Substitutions in a nanobody against an Enteroscipio rubneri histidine kinase

Target, histidine kinase from Enteroscipio rubneri (possibly a single domain): MELYERLAIKFLDDRHVEALLRRIEAGDSEAAYREAHSLKGVAGNLSFSALYRQASALSDALCAGDLGSARALMPQLLRVYDDVVSMLEPCRQGERSSDALVRDAEQRAEDDRRHRLSSERIGA

Starting nanobody, numbered sequentially rather than by an antibody scheme: DVQLQASGGGSVQAGGSLRLSCVASQNSSTFMLMGWYRQVPGSQRERVALISEDGGTYAGSVEGRFTISRDNAKNSIYLQMNNLKPEDSAVYYCRAKSRYIYWGQGTQVTVSS

In silico complex, binder last:
Amino acid sequence: MELYERLAIKFLDDRHVEALLRRIEAGDSEAAYREAHSLKGVAGNLSFSALYRQASALSDALCAGDLGSARALMPQLLRVYDDVVSMLEPCRQGERSSDALVRDAEQRAEDDRRHRLSSERIGA
Amino acid sequence: DVQLQASGGGSVQAGGSLRLSCVASQNSSTFMLMGWYRQVPGSQRERVALISEDGGTYAGSVEGRFTISRDNAKNSIYLQMNNLKPEDSAVYYCRAKSRYIYWGQGTQVTVSS
């Protein structure tokens, strides 16, 4: 459980989608295929089923050299990717907030409240 | 750290138009994905539009009426909102992803009947 959560949170640092965008923009279907295939593997290993399905469809189109179909599939891939990273980011931020709250509570030697805040953190 | 500043909200009658702007702080050209979200009180933020190098994608409720665009030289994205409806009233937030997800402060859009 904890190991899976740590591995899933590290997907926030994954760069396959960024590279895929660049390779499709460059018209390099072979390099784009390698990125889509790698993304498919990562999504499968992490059980991101919707992302896996989108990466698989992209991989198939790019394997056939069909950049037109790949470009048409990218909007849905990006929406699903955005859903995944949106789900994961609060988990990474919640872990950091919880650690900070524990240190503060230990410093004050009176620990009794924390518990309502961490999961709703909003950036800036 | 990255700061996002959203502006352009306001009050308009139904059928009207507004243009939102979001400016990222210096050295923010590495965002692979930026977008607009909106929130009404008591609800979760919902995705309105996303933009990447390959262009924009939209929520079904705004497709054909809203257009997202990006100007990397100005570190900015925009949301052109046409044919506004009262259900578009919300606080609009811009968002950017690089290694982290960054949110702007909201800008209020109010569409009256």

Every structure described here, and every gain, loss or neutral effect, is a computational estimate rather than a measurement.

K97G, in CDR3 of the starting nanobody, was disfavored by the calculation. The lysine had hydrogen-bonded to the backbone of target L12 and lain against target Y81 and V85. Glycine kept no stable contact, and new contacts by binder M32 and S98 apparently did not compensate. The starting design remained the running best.

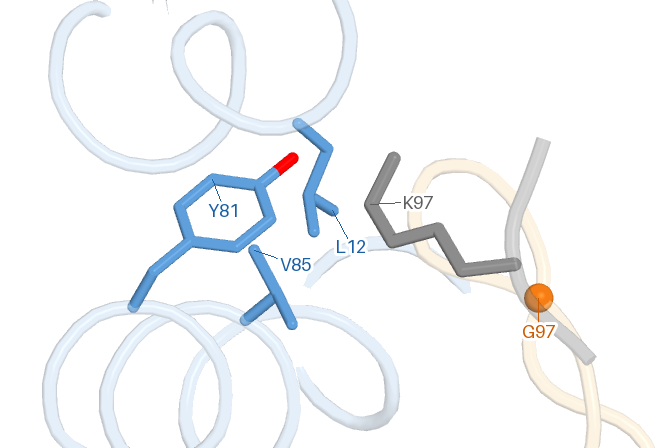
K97G with target L12, Y81 and V85; close-ups show the old side chain in gray, the new one in orange and target residues in blue. The close-ups each come from a single predicted structure, whose polar contacts are dashed; some don't hold up in repeat predictions, and the text doesn't count them.

T57M, in CDR2, was predicted to be tolerated, with no clear change. Threonine's hydrogen bond to target R79 gave way to nonpolar contact with target P75 and L78, while binder K97 lost touch with target Y81. The exchange seemed roughly even, and T57 was kept.

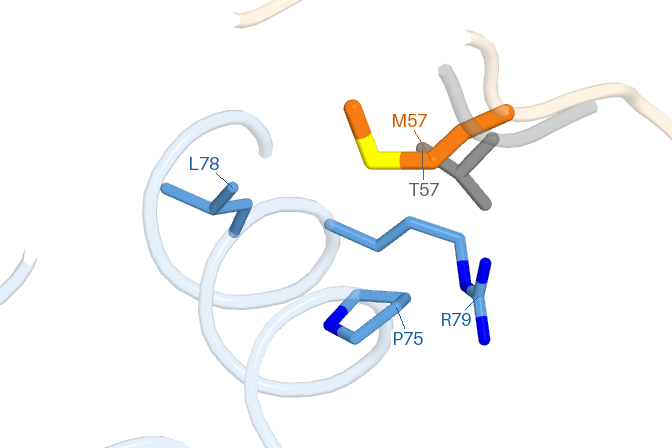
T57M with target P75, L78 and R79.

The calculation favored M32V, in CDR1. Valine touched the same target residues as methionine, V17, E18 and Y81, and binder E53 gained a salt bridge to target R71. A compact, less flexible hydrophobic side chain may fill this spot more economically, although the contacts at position 32 did not themselves explain the gain. This design became the running best.

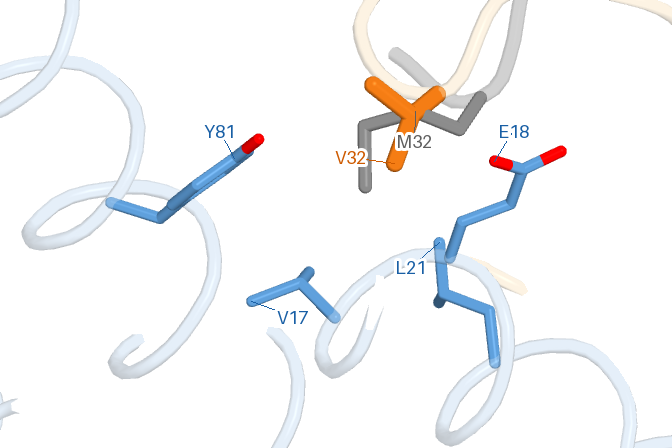
M32V with target V17, E18, L21 and Y81, the old binder laid onto the new pose.

L50V, in CDR2, was predicted to be severely damaging. Leucine had rested against target R79 and D82, whereas with valine the complex could not be modelled with confidence. Valine is shorter and branches closer to the backbone, so hydrophobicity alone was apparently not enough here. L50 stayed.

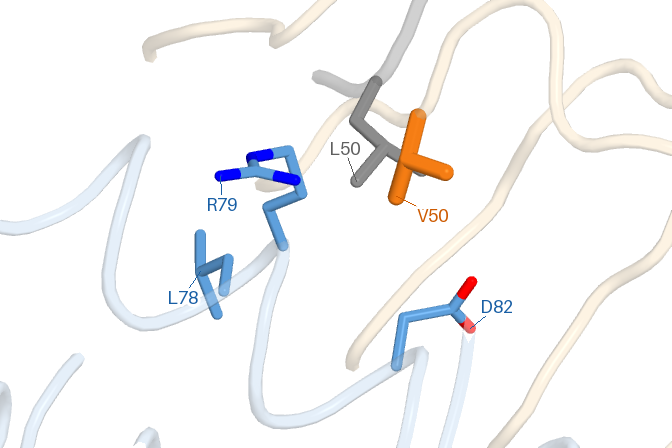
L50V with target L78, R79 and D82.

V32R, in CDR1, was expected to reduce affinity sharply. The nanobody adopted a different pose, in which arginine formed a salt bridge with target E18 but also pressed against the like-charged target R15. Valine's contacts with target V17 and Y81 were gone, suggesting that a long, charged side chain did not suit this largely nonpolar spot. V32 was retained.

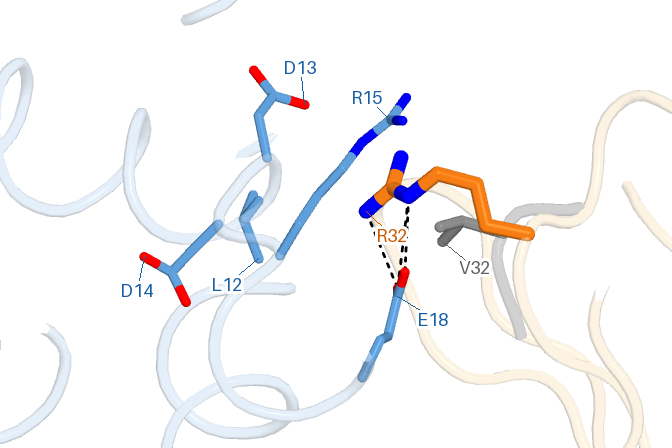
V32R with target L12, D13, D14, R15 and E18, the old binder laid onto the new pose.

G55I, in CDR2, was expected to enhance affinity. Glycine had made no lasting contact, while isoleucine reached target M74, P75 and L78. Binder S52 also gained contact with target L21 and L78, and binder T57 with target P75. Covering this hydrophobic patch probably outweighed the loss of the binder's E53 salt bridge to target R71 and its L50 contact with target R79. The running best now carried M32V/G55I.

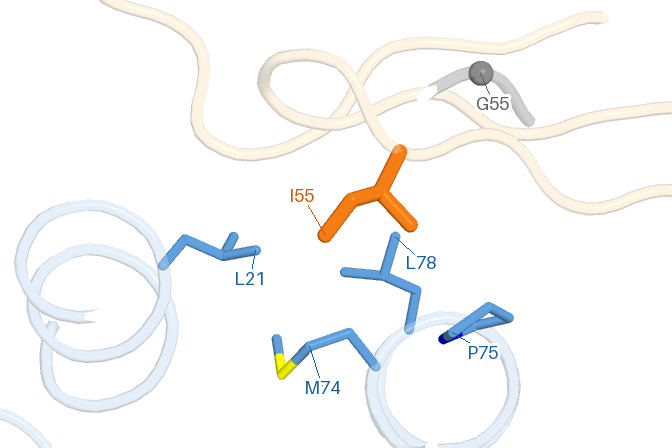
G55I with target L21, M74, P75 and L78, the old binder laid onto the new pose.

For R99Q, in CDR3, the predicted effect was neutral. Glutamine preserved the backbone hydrogen bond to target R92. Removing the charge cost a salt bridge to target D13 but also relieved the like-charge approach to target R92, and these effects may have cancelled. The substitution was not carried forward.

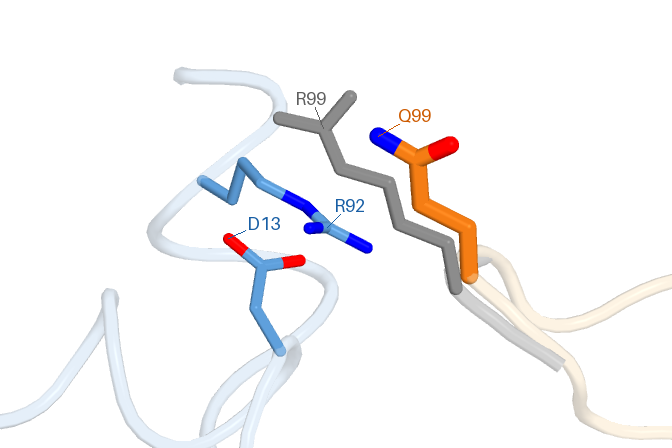
R99Q with target D13 and R92.

K97L, in CDR3, was predicted to be damaging. Leucine still lay against target Y81 and V85, but could not make lysine's hydrogen bonds to the target's L12 backbone and Y81. Together with K97G, this suggested that the polar tip of lysine mattered and that nonpolar contact alone could not replace it. K97 stayed.

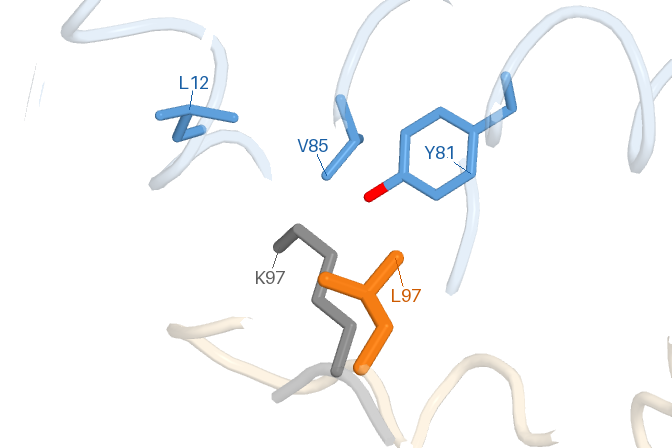
K97L with target L12, Y81 and V85.

The calculation disfavored R95E, a charge reversal in CDR3. Arginine had formed a salt bridge with target D82 and a hydrogen bond with target S86. Glutamate lost both and put a negative charge beside that aspartate, the likely cause of the decline. New hydrogen bonds from binder S52 and E53 to target E25 did not make up for it, and R95 was kept.

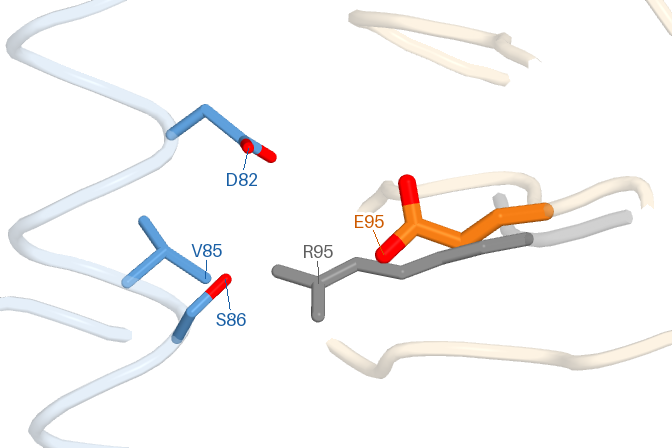
R95E with target D82, V85 and S86.

With L50R, in CDR2, predicted affinity fell steeply. Leucine had been touching target D82, which might seem an inviting partner for arginine, yet no reliable binding arrangement emerged. Binder R47 and R95 already paired with that aspartate and target R79 lay nearby, so another long cation may have been crowded and repelled. The running best was unchanged.

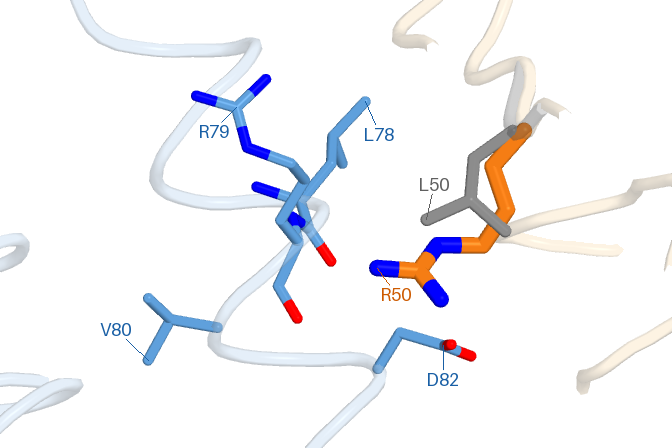
L50R with target L78, R79, V80 and D82, the variant laid onto the earlier design's pose.

I101K, in CDR3, was strongly disfavored by the calculation. Lysine kept isoleucine's contacts with target V85 and E89, and added a salt bridge to target D82 and hydrogen bonds to target S86 and E89. These contacts did not explain the result. One possibility is that burying a charge beside binder R95 cost more than the new bonds returned. I101 was retained.

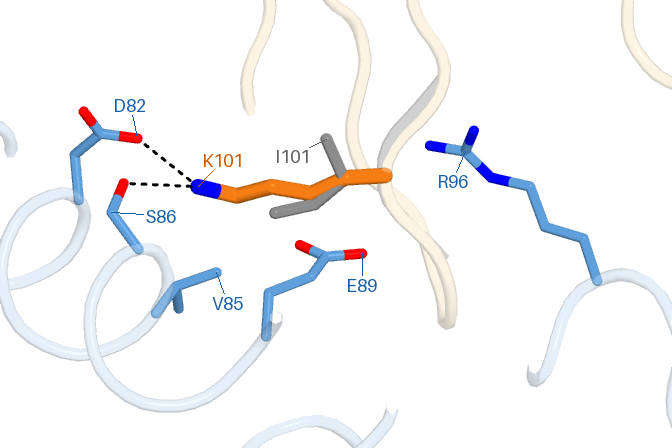
I101K with target D82, V85, S86, E89 and R96.

L50H, in CDR2, was expected to reduce affinity. Histidine touched target L78 and R79 in addition to leucine's partner, target D82. However, the hydrogen bonds from binder T57 to target R79 and from binder K97 to target Y81 disappeared, as did the contact between binder L33 and target Y81. The larger ring may have unsettled the surrounding interface, and it was not adopted.

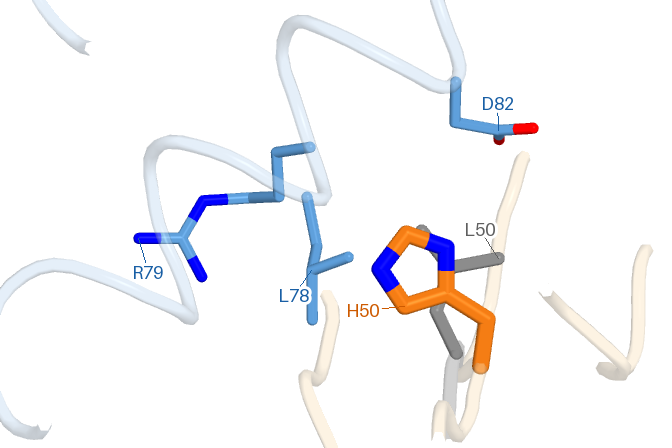
L50H with target L78, R79 and D82.

L33F, in CDR1, was predicted to be tolerated without clear benefit. Phenylalanine kept leucine's contacts with target Y81 and D82 and extended to target V85, while binder K97 lost its hold on target Y81. The ring seemed to gain surface at a neighbor's expense, and L33 remained.

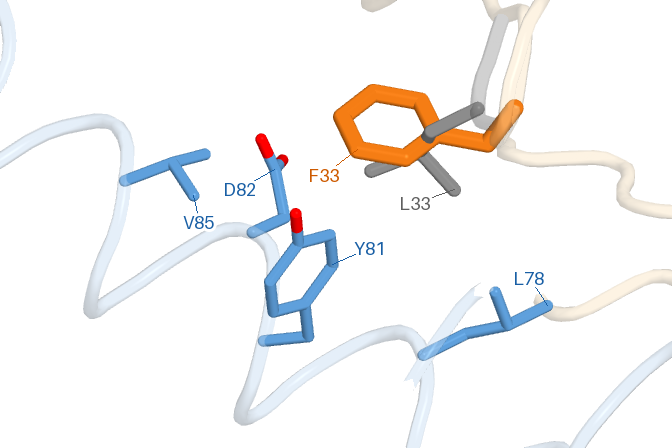
L33F with target L78, Y81, D82 and V85.

I101Y, in CDR3, was predicted to be damaging. Like isoleucine, tyrosine lay against target V85 and E89, but it also hydrogen-bonded to target D82, and binder R95 lost its salt bridge to that residue. Both lysine and tyrosine had thus brought a polar group to an already well-partnered aspartate, which suggested that a shorter, nonpolar side chain suited position 101. Isoleucine stayed.

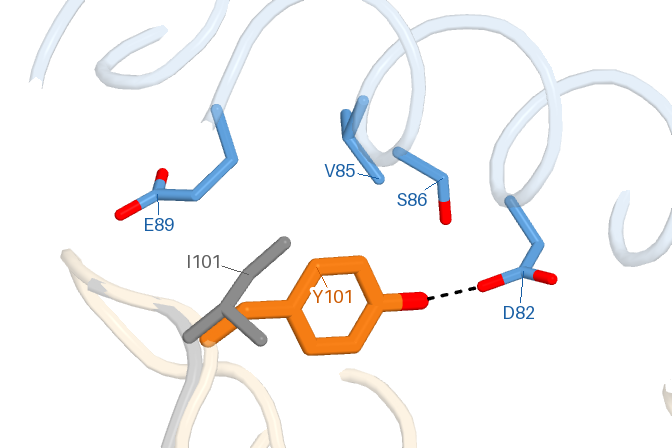
I101Y with target D82, V85, S86 and E89.

L50K, in CDR2, was expected to cause a large loss of affinity. Leucine's contact with target D82 could not be compared with any new one, because the variant's placement on the target was too uncertain. As with arginine, a long, positive side chain appeared to fit poorly here, and the running best stood.

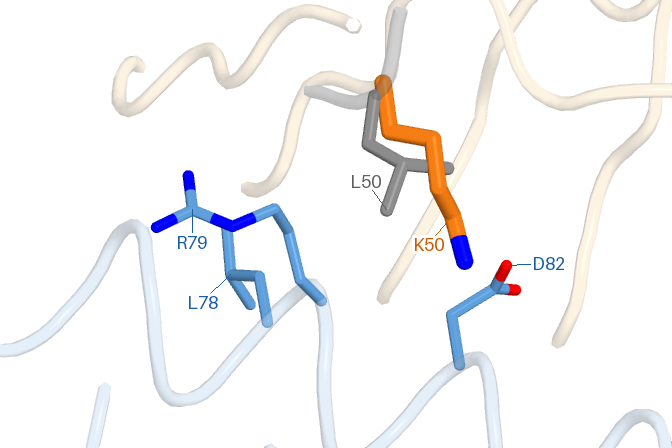
L50K with target L78, R79 and D82, the variant laid onto the earlier design's pose.

S52G, in CDR2, was predicted to be advantageous. Serine had sat against target L21 and L78, which glycine only grazed, but binder E53 now met target L21 and R22, and binder D54 met target E25. Removing the side chain may have let the loop settle closer to that helix, even though binder K97 lost its hydrogen bond to target Y81. The running best became M32V/S52G/G55I.

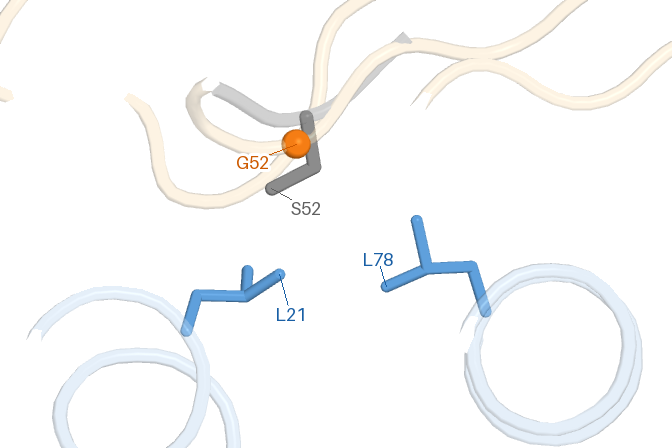
S52G with target L21 and L78.

The calculation strongly disfavored L50P, in CDR2. Proline lost leucine's contact with target D82 and made no stable replacement. The pose shifted, binder V32 left target V17 and Y81, and binder S29 lost a backbone hydrogen bond to target R22. Proline restricts the backbone and lacks an amide hydrogen, so it may have distorted the strand leading into the loop. L50 was kept.

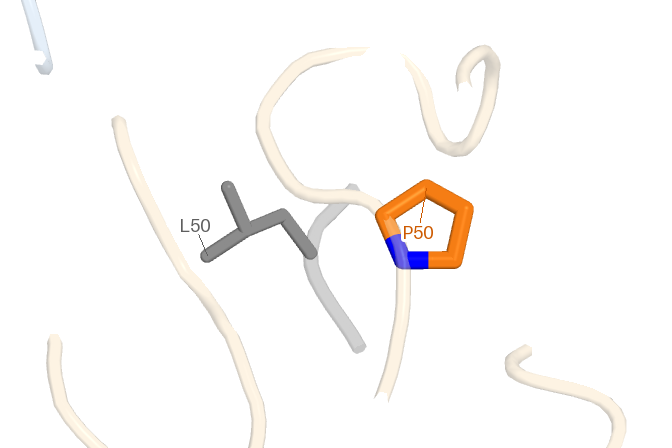
L50P, the old binder laid onto the new pose, with no target residue close enough to be drawn.

L50N, in CDR2, left predicted affinity about the same. Asparagine only brushed target D82, where leucine had made fuller contact. It resembles leucine in size and branch point, so the substitutions at position 50 pointed to shape mattering more than hydrophobicity, although they were not all made on the same background. The running best did not change.

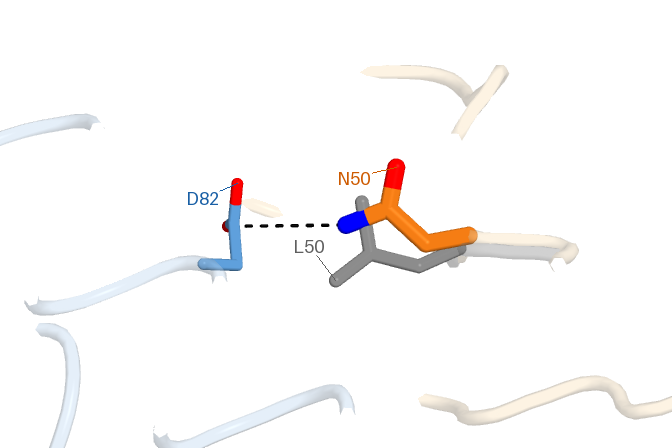
L50N with target D82, the old binder laid onto the new pose.

The best design overall was M32V/S52G/G55I, which the calculation favored by a wide margin over the starting nanobody and modelled with a confident interface.

Final sequence: DVQLQASGGGSVQAGGSLRLSCVASQNSSTFVLMGWYRQVPGSQRERVALIGEDIGTYAGSVEGRFTISRDNAKNSIYLQMNNLKPEDSAVYYCRAKSRYIYWGQGTQVTVSS

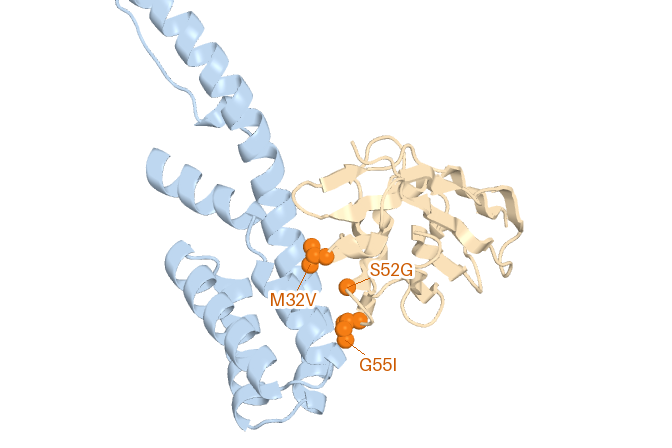
The final complex, with the target in pale blue, the binder in pale orange and the side chains that differ from the start as orange spheres.

Overall, the predictions favored a binder that combined compact hydrophobic contacts with well-placed polar groups on this helical surface. Target D82 was the polar center, held by binder Y37, R47 and R95, with R95 also bonding to target S86. Binder K97 appeared to need both its length, along target Y81 and V85, and its polar tip, at the target's L12 backbone. The preferred nonpolar residues were valine at binder 32 against target V17 and Y81, isoleucine at 55 against target L21, M74, P75 and L78, and isoleucine at 101 against target V85 and E89. Glycine was favored at binder 52, and a leucine-like shape at 50. Binder positions 33, 57 and 99 each accepted the alternative tried.

The predictions argued against arginine at binder 32, an acid at 95, glycine or leucine at 97, and valine, proline, histidine or a long cation at 50. They also argued against reaching for target D82 with lysine or tyrosine from binder 101, where added polar bonds came with lower predicted affinity.